A tyrosine projecting from a helix of the target, a plasmid stabilization protein from Hyphomicrobiales, marks the site where a nanobody's CDR1 and CDR3 loops meet. All structures and outcomes here come from computed predictions, and no affinity is measured.

Target sequence: MKLTPTKPFLRDLKGLSKTDAYAVAEAMALFMREPHTRGLNFEKVTSRSGYFTIRGTYSIRVLLFQDGREDYSAVAVGNHDYIYASYFKK

Starting nanobody: EVQLVESGGGVVQPGGSLRLSCAASGFTISDIAMYWYRQAAGIERELIARIDPNGGAIYVDSVKGRFTISRDNSENTMYLQMNSLRAEDTGLYYCAKYGFSEDGGVEVIWGQGTLVTVSS

In silico complex, binder last:
Amino acid sequence: MKLTPTKPFLRDLKGLSKTDAYAVAEAMALFMREPHTRGLNFEKVTSRSGYFTIRGTYSIRVLLFQDGREDYSAVAVGNHDYIYASYFKK
Amino acid sequence: EVQLVESGGGVVQPGGSLRLSCAASGFTISDIAMYWYRQAAGIERELIARIDPNGGAIYVDSVKGRFTISRDNSENTMYLQMNSLRAEDTGLYYCAKYGFSEDGGVEVIWGQGTLVTVSS
């Protein structure tokens, strides 16, 4: 899997604690190598075509957009409410 | 500043034991997953063990049952206990963690490595 960070993702990332940022980095590395790792919870976002999430921590999700068969962009990172509600309202 | 400093490498005979240490600064090791990698001459670095924040450990098959990853949170230090060492365990051993580069790409943060030589 190829995973490319975006500018919006980078802005979100700066708002995370160091600990959360490190966990997100591990999750993104696992996604690129073995996306179906059980703890990653790689899943589609209901009613948002092309969007997926992976778990960074218990409370932190990374929002992905599928650009191609094995190509994804990291478009946001944050808590559940931000990812599933606030992000899409912009 | 984030630093990882490995120590405890040396020369041992086959069947011997060593304990490697990875002293961390600039972050708390119990908050994230930590890794041991090794590199034999002419070969790319290989993952050998992972410890998660809850203390759960995962090993590659080649070291499973012989190596034990652990940590001492009060000293912010990770360990690798290596028993029943074999010649193929010879290499440079690194502790590692994931982080982000300045461009936002995922990167591995390494220590300098500590050399383990298993020879008769």
């Amino acid at each position: 899997m190829k995973l490319t960070p975006t500018k919006p993702f980078l802005r979100d990332l700066k708002g995370l604690s160091k600990t959360d940022a490190y966990a997100v980095a591990e999750a993104m590395a696992l996604f690129m190598r073995e996306p179906h790792t059980r703890g990653l919870n790689f899943e589609k976002v209901t009613s948002r075509s092309g969007y997926f999430t992976i778990r960074g921590t218990y409370s932190i999700r990374v929002l992905l957009f599928q650009d191609g068969r094995e190509d994804y962009s990291a478009v946001a990172v944050g808590n559940h409410d931000y990812i599933y509600a606030s992000y899409f309202k912009k | 500043e984030v630093q990882l400093v490995e120590s405890g490498g040396g020369v041992v005979q086959p069947g011997g034991s060593l304990r490697l240490s990875c002293a961390a600064s600039g972050f708390t090791i119990s908050d994230i997953a930590m890794y041991w990698y090794r590199q034999a001459a002419g070969i790319e670095r290989e993952l050998i063990a992972r410890i998660d924040p809850n203390g759960g450990a995962i090993y590659v098959d080649s070291v499973k049952g012989r190596f034990t990853i652990s940590r001492d949170n009060s000293e912010n230090t990770m360990y690798l206990q290596m028993n029943s060492l074999r010649a193929e365990d010879t290499g440079l051993y690194y502790c590692a963690k994931y982080g982000f580069s300045e461009d936002g790409g995922v990167e591995v943060i390494w220590g300098q490595g500590t050399l383990v030589t298993v020879s008769s």

Numbering is sequential along each chain rather than by an antibody scheme, and residues belong to the binder unless marked as the target's. Initially, Phe27, Ile32 and Lys97 surround target Tyr22, and Asp31 hydrogen-bonds to target Thr19. Tyr35 and Arg50 engage target Glu26, while Tyr98, Phe100 and Val106 cover a largely nonpolar helical surface. Each round mutates the working design, meaning the best design so far.

## Round 1

For p.Arg50His/p.Lys97Val, the predicted direction of binding is downward. His50 in CDR2 loses the salt bridge to target Glu26, and the short Val97 in CDR3 no longer reaches target Tyr22. Asp31 also loses its hydrogen bond. New contacts from Val2 and Ile32 apparently do not compensate, and either mutation could be responsible.

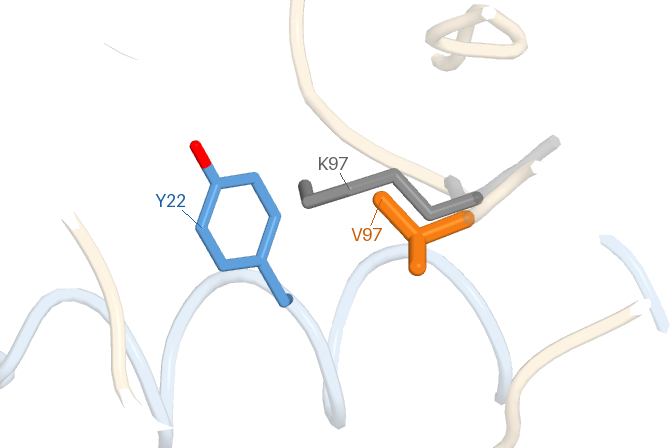
The p.Lys97Val mutation beside target Tyr22, with the old side chain gray, the new one orange and the target blue. These views use one predicted model apiece and draw its polar contacts as dashes; the text follows the consensus of the predictions, so the two can differ.

## Round 2

With p.Arg50Gly/p.Tyr98Arg, the binder is predicted to bind far less tightly. The variant cannot be placed reliably, so its contacts are unknown. Glycine cannot form the Arg50 salt bridge, and a charged arginine may be a poor substitute for the Tyr98 ring over target Ala25, Glu26 and Ala29.

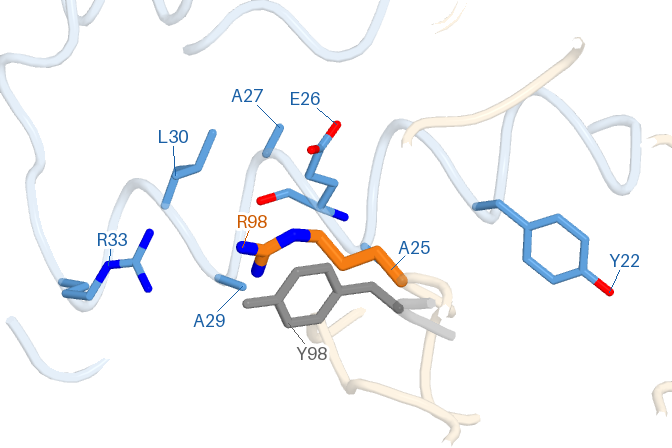
The p.Tyr98Arg mutation, superimposed on the earlier pose, near target Tyr22, Ala25, Glu26, Ala29 and Arg33.

## Round 3

The computed binding change for p.Tyr98Asn/p.Phe100Trp is a large decrease. Again, no dependable pose emerges. In the working design, Phe100 of CDR3 nestles among target Phe9, Leu13, Val24, Ala25 and Met28. Tryptophan may be too large there, while asparagine offers less packing surface than Tyr98.

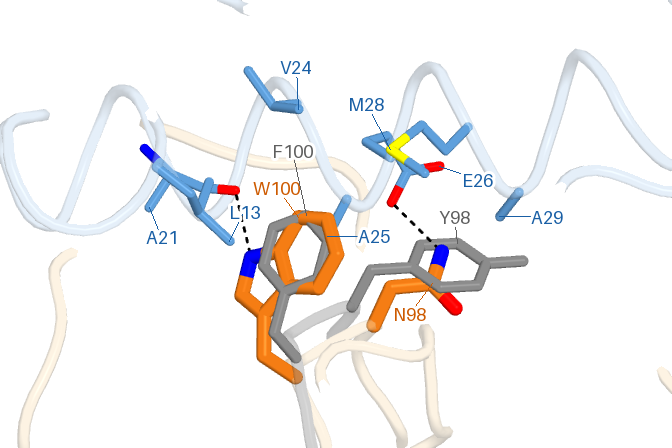
The p.Tyr98Asn/p.Phe100Trp mutations near target Leu13, Val24, Ala25, Glu26, Met28 and Ala29.

## Round 4

For p.Lys97Arg, predicted binding moves downward. Arg97 still lies against target Tyr22, but Phe27 leaves that ring and Asp31 loses its hold on target Thr19. Because the charge is conserved, the broader guanidinium group may be disturbing the neighbouring CDR1.

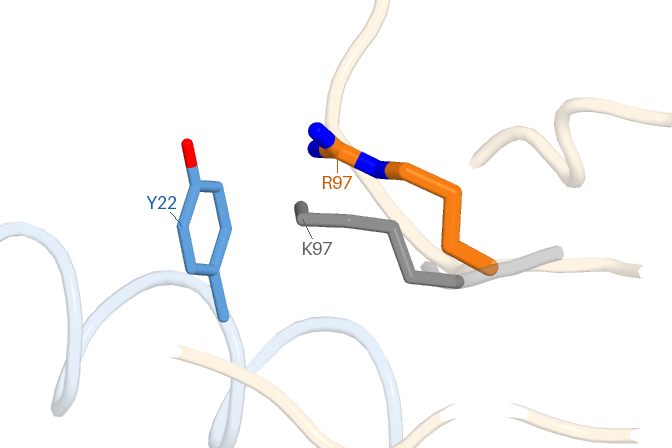
The p.Lys97Arg mutation beside target Tyr22.

## Round 5

With p.Ile32Ser, the binder is expected to bind far more tightly. Ser32 in CDR1 keeps the contact with target Tyr22. Asp31 shifts its packing from target Thr19 to that ring while retaining its hydrogen bond, Phe27 draws back, and Pro53 meets target Thr19. A small polar side chain plausibly lets the loop settle better around the tyrosine. This variant becomes the working design.

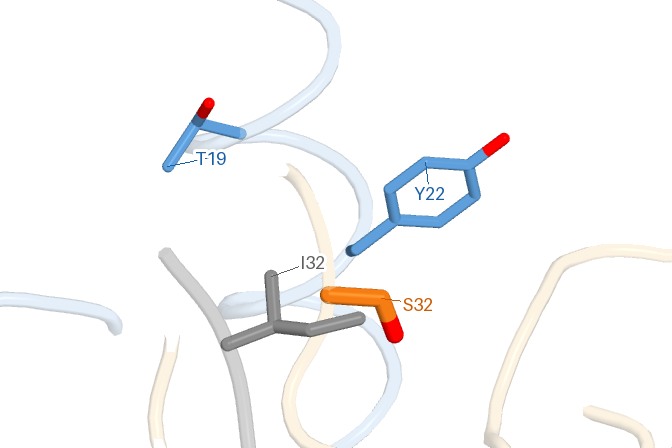
The p.Ile32Ser mutation beside target Thr19 and Tyr22.

## Round 6

The computed binding change for p.Ile58Thr/p.Glu102Arg is essentially none. Neither position, in CDR2 and CDR3 respectively, has a persistent target contact before or after, which may explain why even a charge reversal is tolerated. The mutations are not kept.

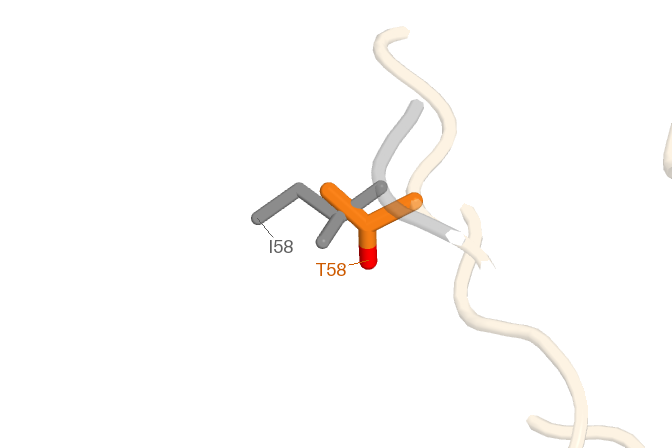
The p.Ile58Thr mutation, with no target residue close enough to draw.

## Round 7

For p.Ala33Lys/p.Asp103His, the predicted direction of binding is sharply downward. Where Ala33 only grazes target Glu26, Lys33 forms a salt bridge with it, but the Arg50 bridge disappears. The lysine may therefore displace an existing partner instead of adding to it. Position 103 only brushes target Pro5 and Leu10 with either side chain, although its mutation could also contribute.

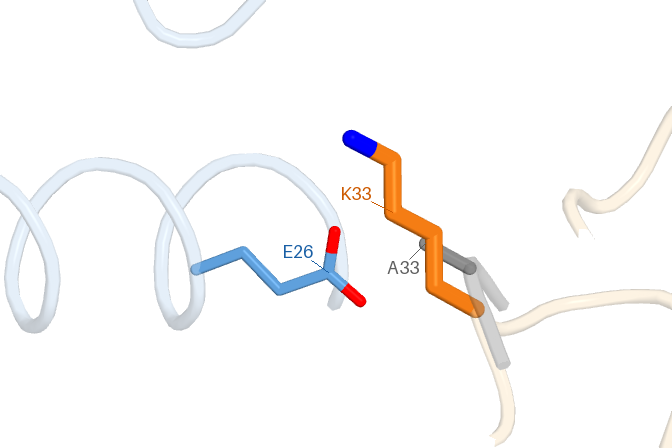
The p.Ala33Lys mutation beside target Glu26.

## Round 8

With p.Ser30Arg/p.Ser101Thr, the binder is predicted to bind more tightly. Neither position, in CDR1 and CDR3 respectively, holds a lasting target contact before or after, and Pro53 loses touch with target Thr19. The contacts do not explain the gain. Both mutations enter the working design.

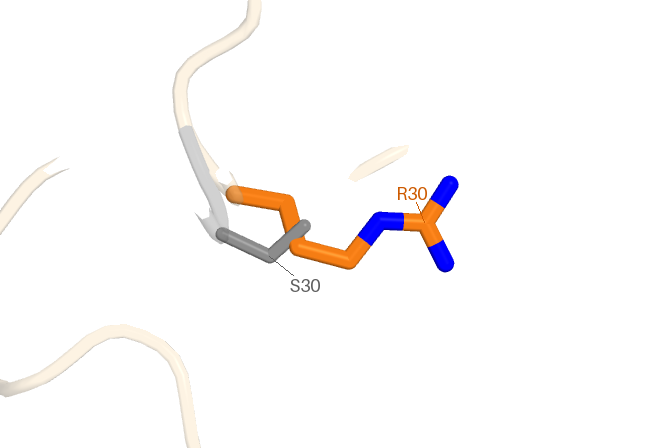
The p.Ser30Arg mutation, with no target residue within drawing range.

## Round 9

The computed binding change for p.Gly56Ala/p.Gly105Phe is an increase. Gly105 in CDR3 scarcely reaches target Pro5, on a strand, whereas Phe105 rests against it. Aromatic rings pair well with proline, making this a plausible source of the gain. Position 56 in CDR2 remains out of contact, but its effect is not tested separately. Both mutations are carried forward.

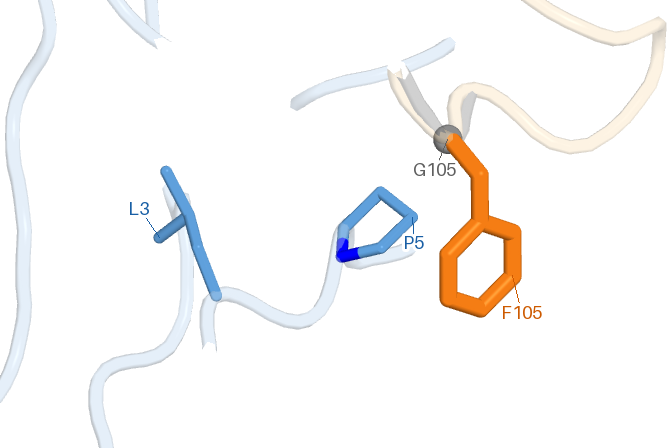
The p.Gly105Phe mutation beside target Leu3 and Pro5.

## Round 10

For p.Phe27Trp/p.Lys97Met, predicted binding moves steeply downward. Phe27 only skims target Tyr22, whereas Trp27 spreads across target Lys18, Thr19 and Tyr22. Asp31 and Ser32 both lose the tyrosine, suggesting that the larger ring crowds them out. Met97 retains its contact with target Tyr22 but lacks lysine's charge, which may also matter.

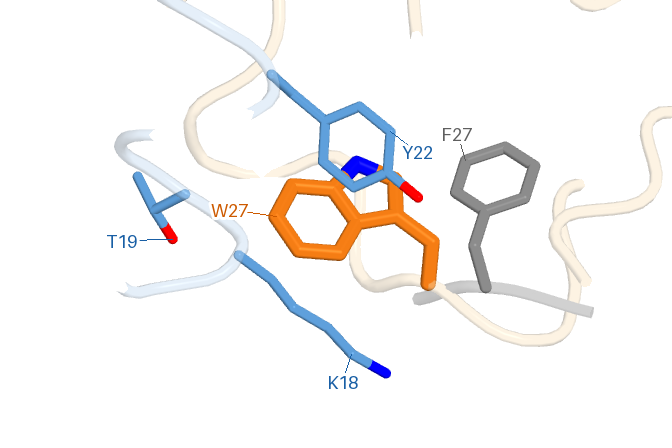
The p.Phe27Trp mutation beside target Lys18, Thr19 and Tyr22.

## Round 11

With p.Ala57Thr/p.Gly104Tyr, the binder is expected to bind far less tightly. Tyr104 replaces glycine's glancing contacts with packing against target Pro5, Leu10 and Leu13, while position 57 stays off the interface. The added contacts do not account for the decline. One possibility is that CDR3 needs the backbone freedom of glycine here.

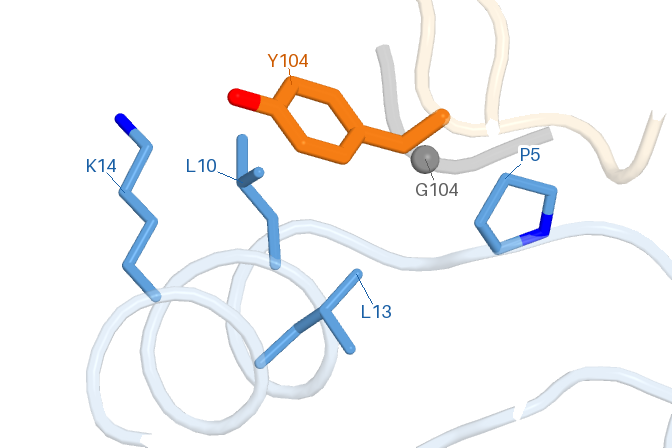
The p.Gly104Tyr mutation near target Pro5, Leu10, Leu13 and Lys14.

## Round 12

The computed binding change for p.Ser32Val is a large decrease. Both side chains touch target Tyr22, so the contacts alone give no explanation. Valine is, however, β-branched and nonpolar like the original isoleucine, which supports the inference that this position prefers something smaller and more polar.

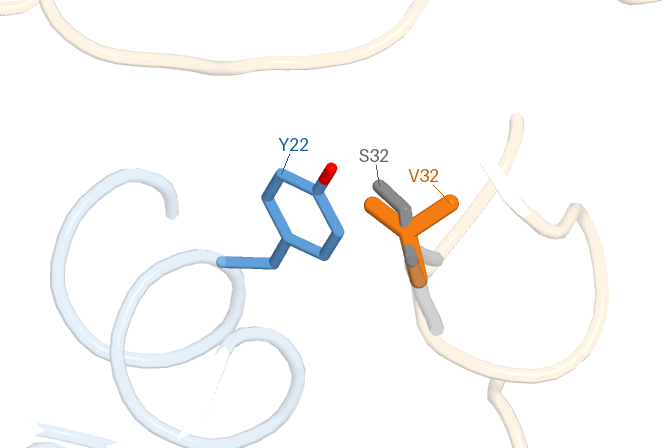
The p.Ser32Val mutation beside target Tyr22.

## Round 13

For p.Pro53Arg/p.Phe100Leu, the predicted direction of binding is strongly downward. Leu100 retains target Leu13, Ala25 and Met28 but loses target Phe9 and Val24, probably underfilling the hydrophobic pocket. Arg53 gains a contact with target Thr19, although removing proline could also loosen CDR2.

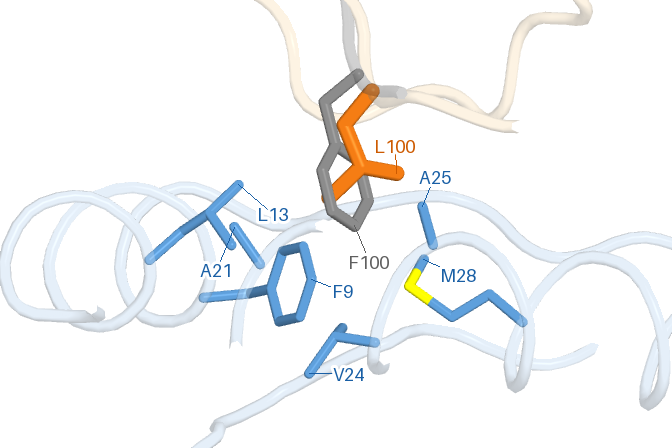
The p.Phe100Leu mutation among target Phe9, Leu13, Ala21, Val24, Ala25 and Met28.

## Round 14

With p.Asp31Ser/p.Ser32Asp, the binder is predicted to bind far less tightly. Asp31 in the working design lies against target Lys18 and Tyr22 and hydrogen-bonds to target Thr19, whereas Ser31 merely touches that threonine. Asp32 still meets target Tyr22, but a carboxylate may be costly to shield from water there.

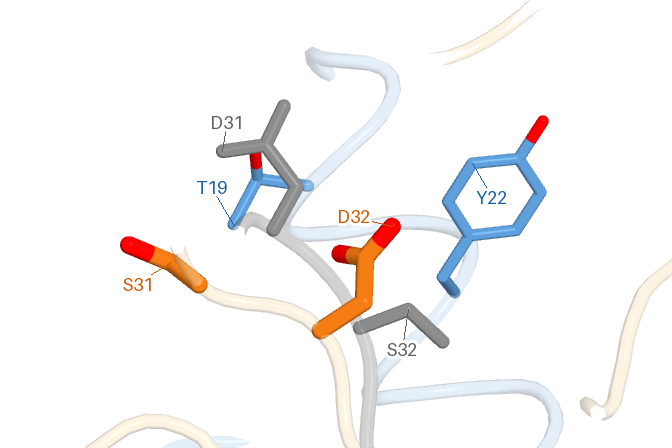
The p.Asp31Ser/p.Ser32Asp mutations near target Thr19 and Tyr22, with the old binder superimposed on the new pose.

## Round 15

The computed binding change for p.Ser32Asp/p.Phe105Asn is a large decrease. The mutated positions keep their respective partners, target Tyr22 and Pro5. However, Asp31 loses its hydrogen bond and its contact with the tyrosine, which Phe27 regains. Adjacent aspartates may repel each other, and Asn105 offers the proline less nonpolar surface.

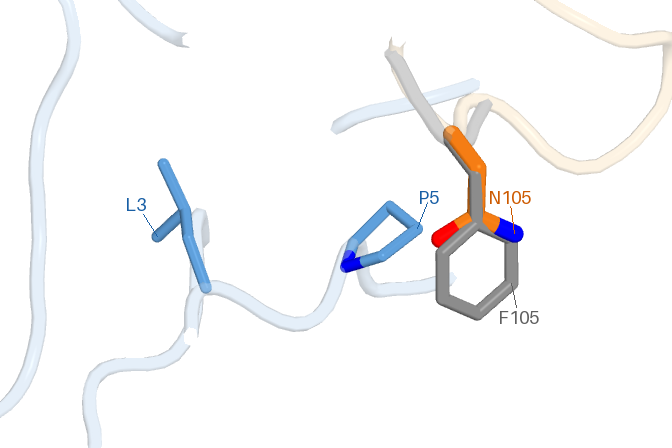
The p.Phe105Asn mutation beside target Leu3 and Pro5.

## Round 16

For p.Asp31Arg/p.Arg50Met, predicted binding moves sharply downward. Neither new side chain maintains a target contact, so the hydrogen bond to target Thr19 and the salt bridge to target Glu26 both vanish. Ser32 also leaves target Tyr22. New packing by Phe27, Ala33 and Phe105 seems unable to replace these interactions.

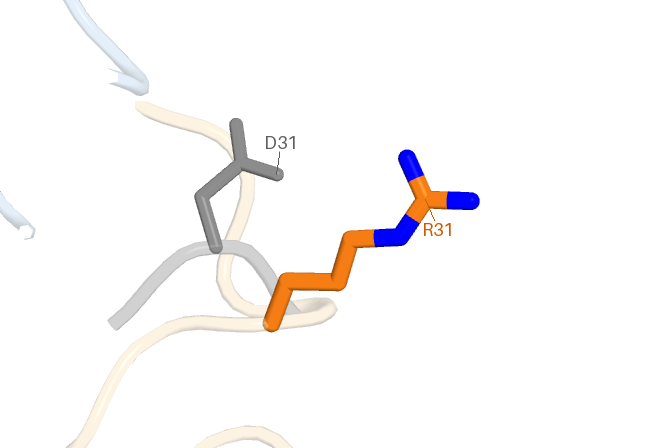
The p.Asp31Arg mutation, with the old binder superimposed on the new pose and no target residue near enough to draw.

## The resulting design

The best design overall is that of round 9, p.Ser30Arg/p.Ile32Ser/p.Gly56Ala/p.Ser101Thr/p.Gly105Phe. It is predicted to bind far better than the starting nanobody, and its interface is modelled with confidence.

Final sequence: EVQLVESGGGVVQPGGSLRLSCAASGFTIRDSAMYWYRQAAGIERELIARIDPNGAAIYVDSVKGRFTISRDNSENTMYLQMNSLRAEDTGLYYCAKYGFTEDGFVEVIWGQGTLVTVSS

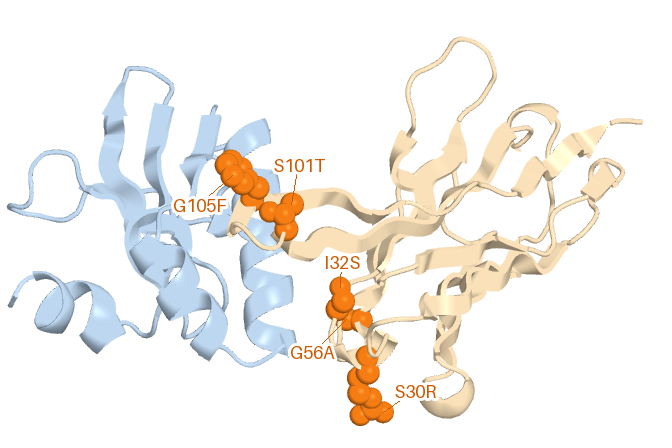
The final complex, with the target pale blue, the binder pale orange and side chains that differ from the start as orange spheres.

Around target Tyr22, the predictions favor a small, uncharged, polar serine at binder position 32 and lysine over arginine at 97, the preferences established by single mutations. Other preferences are inferred from paired mutations and modelled contacts. They point to Asp31 as a hydrogen-bond partner for target Thr19, and to Arg50, supported by Tyr35, as the counter-charge for target Glu26.

In CDR3, the predictions favor aromatic and nonpolar side chains of matching size. Tyr98 lies along the helix and hydrogen-bonds to target Arg33, Phe100 fills the hydrophobic pocket, Phe105 covers target Pro5, and Val106 meets target Met28, Ala29 and Met32. Tyr35 and Val106 are never varied.

The predictions disfavor branched nonpolar or acidic residues at binder position 32, along with designs that resize Phe100, set a rival positive charge at 33, or add bulk at 27 or 104. They favor preserving the polar anchors and the fit around target Tyr22 over simply adding contacts.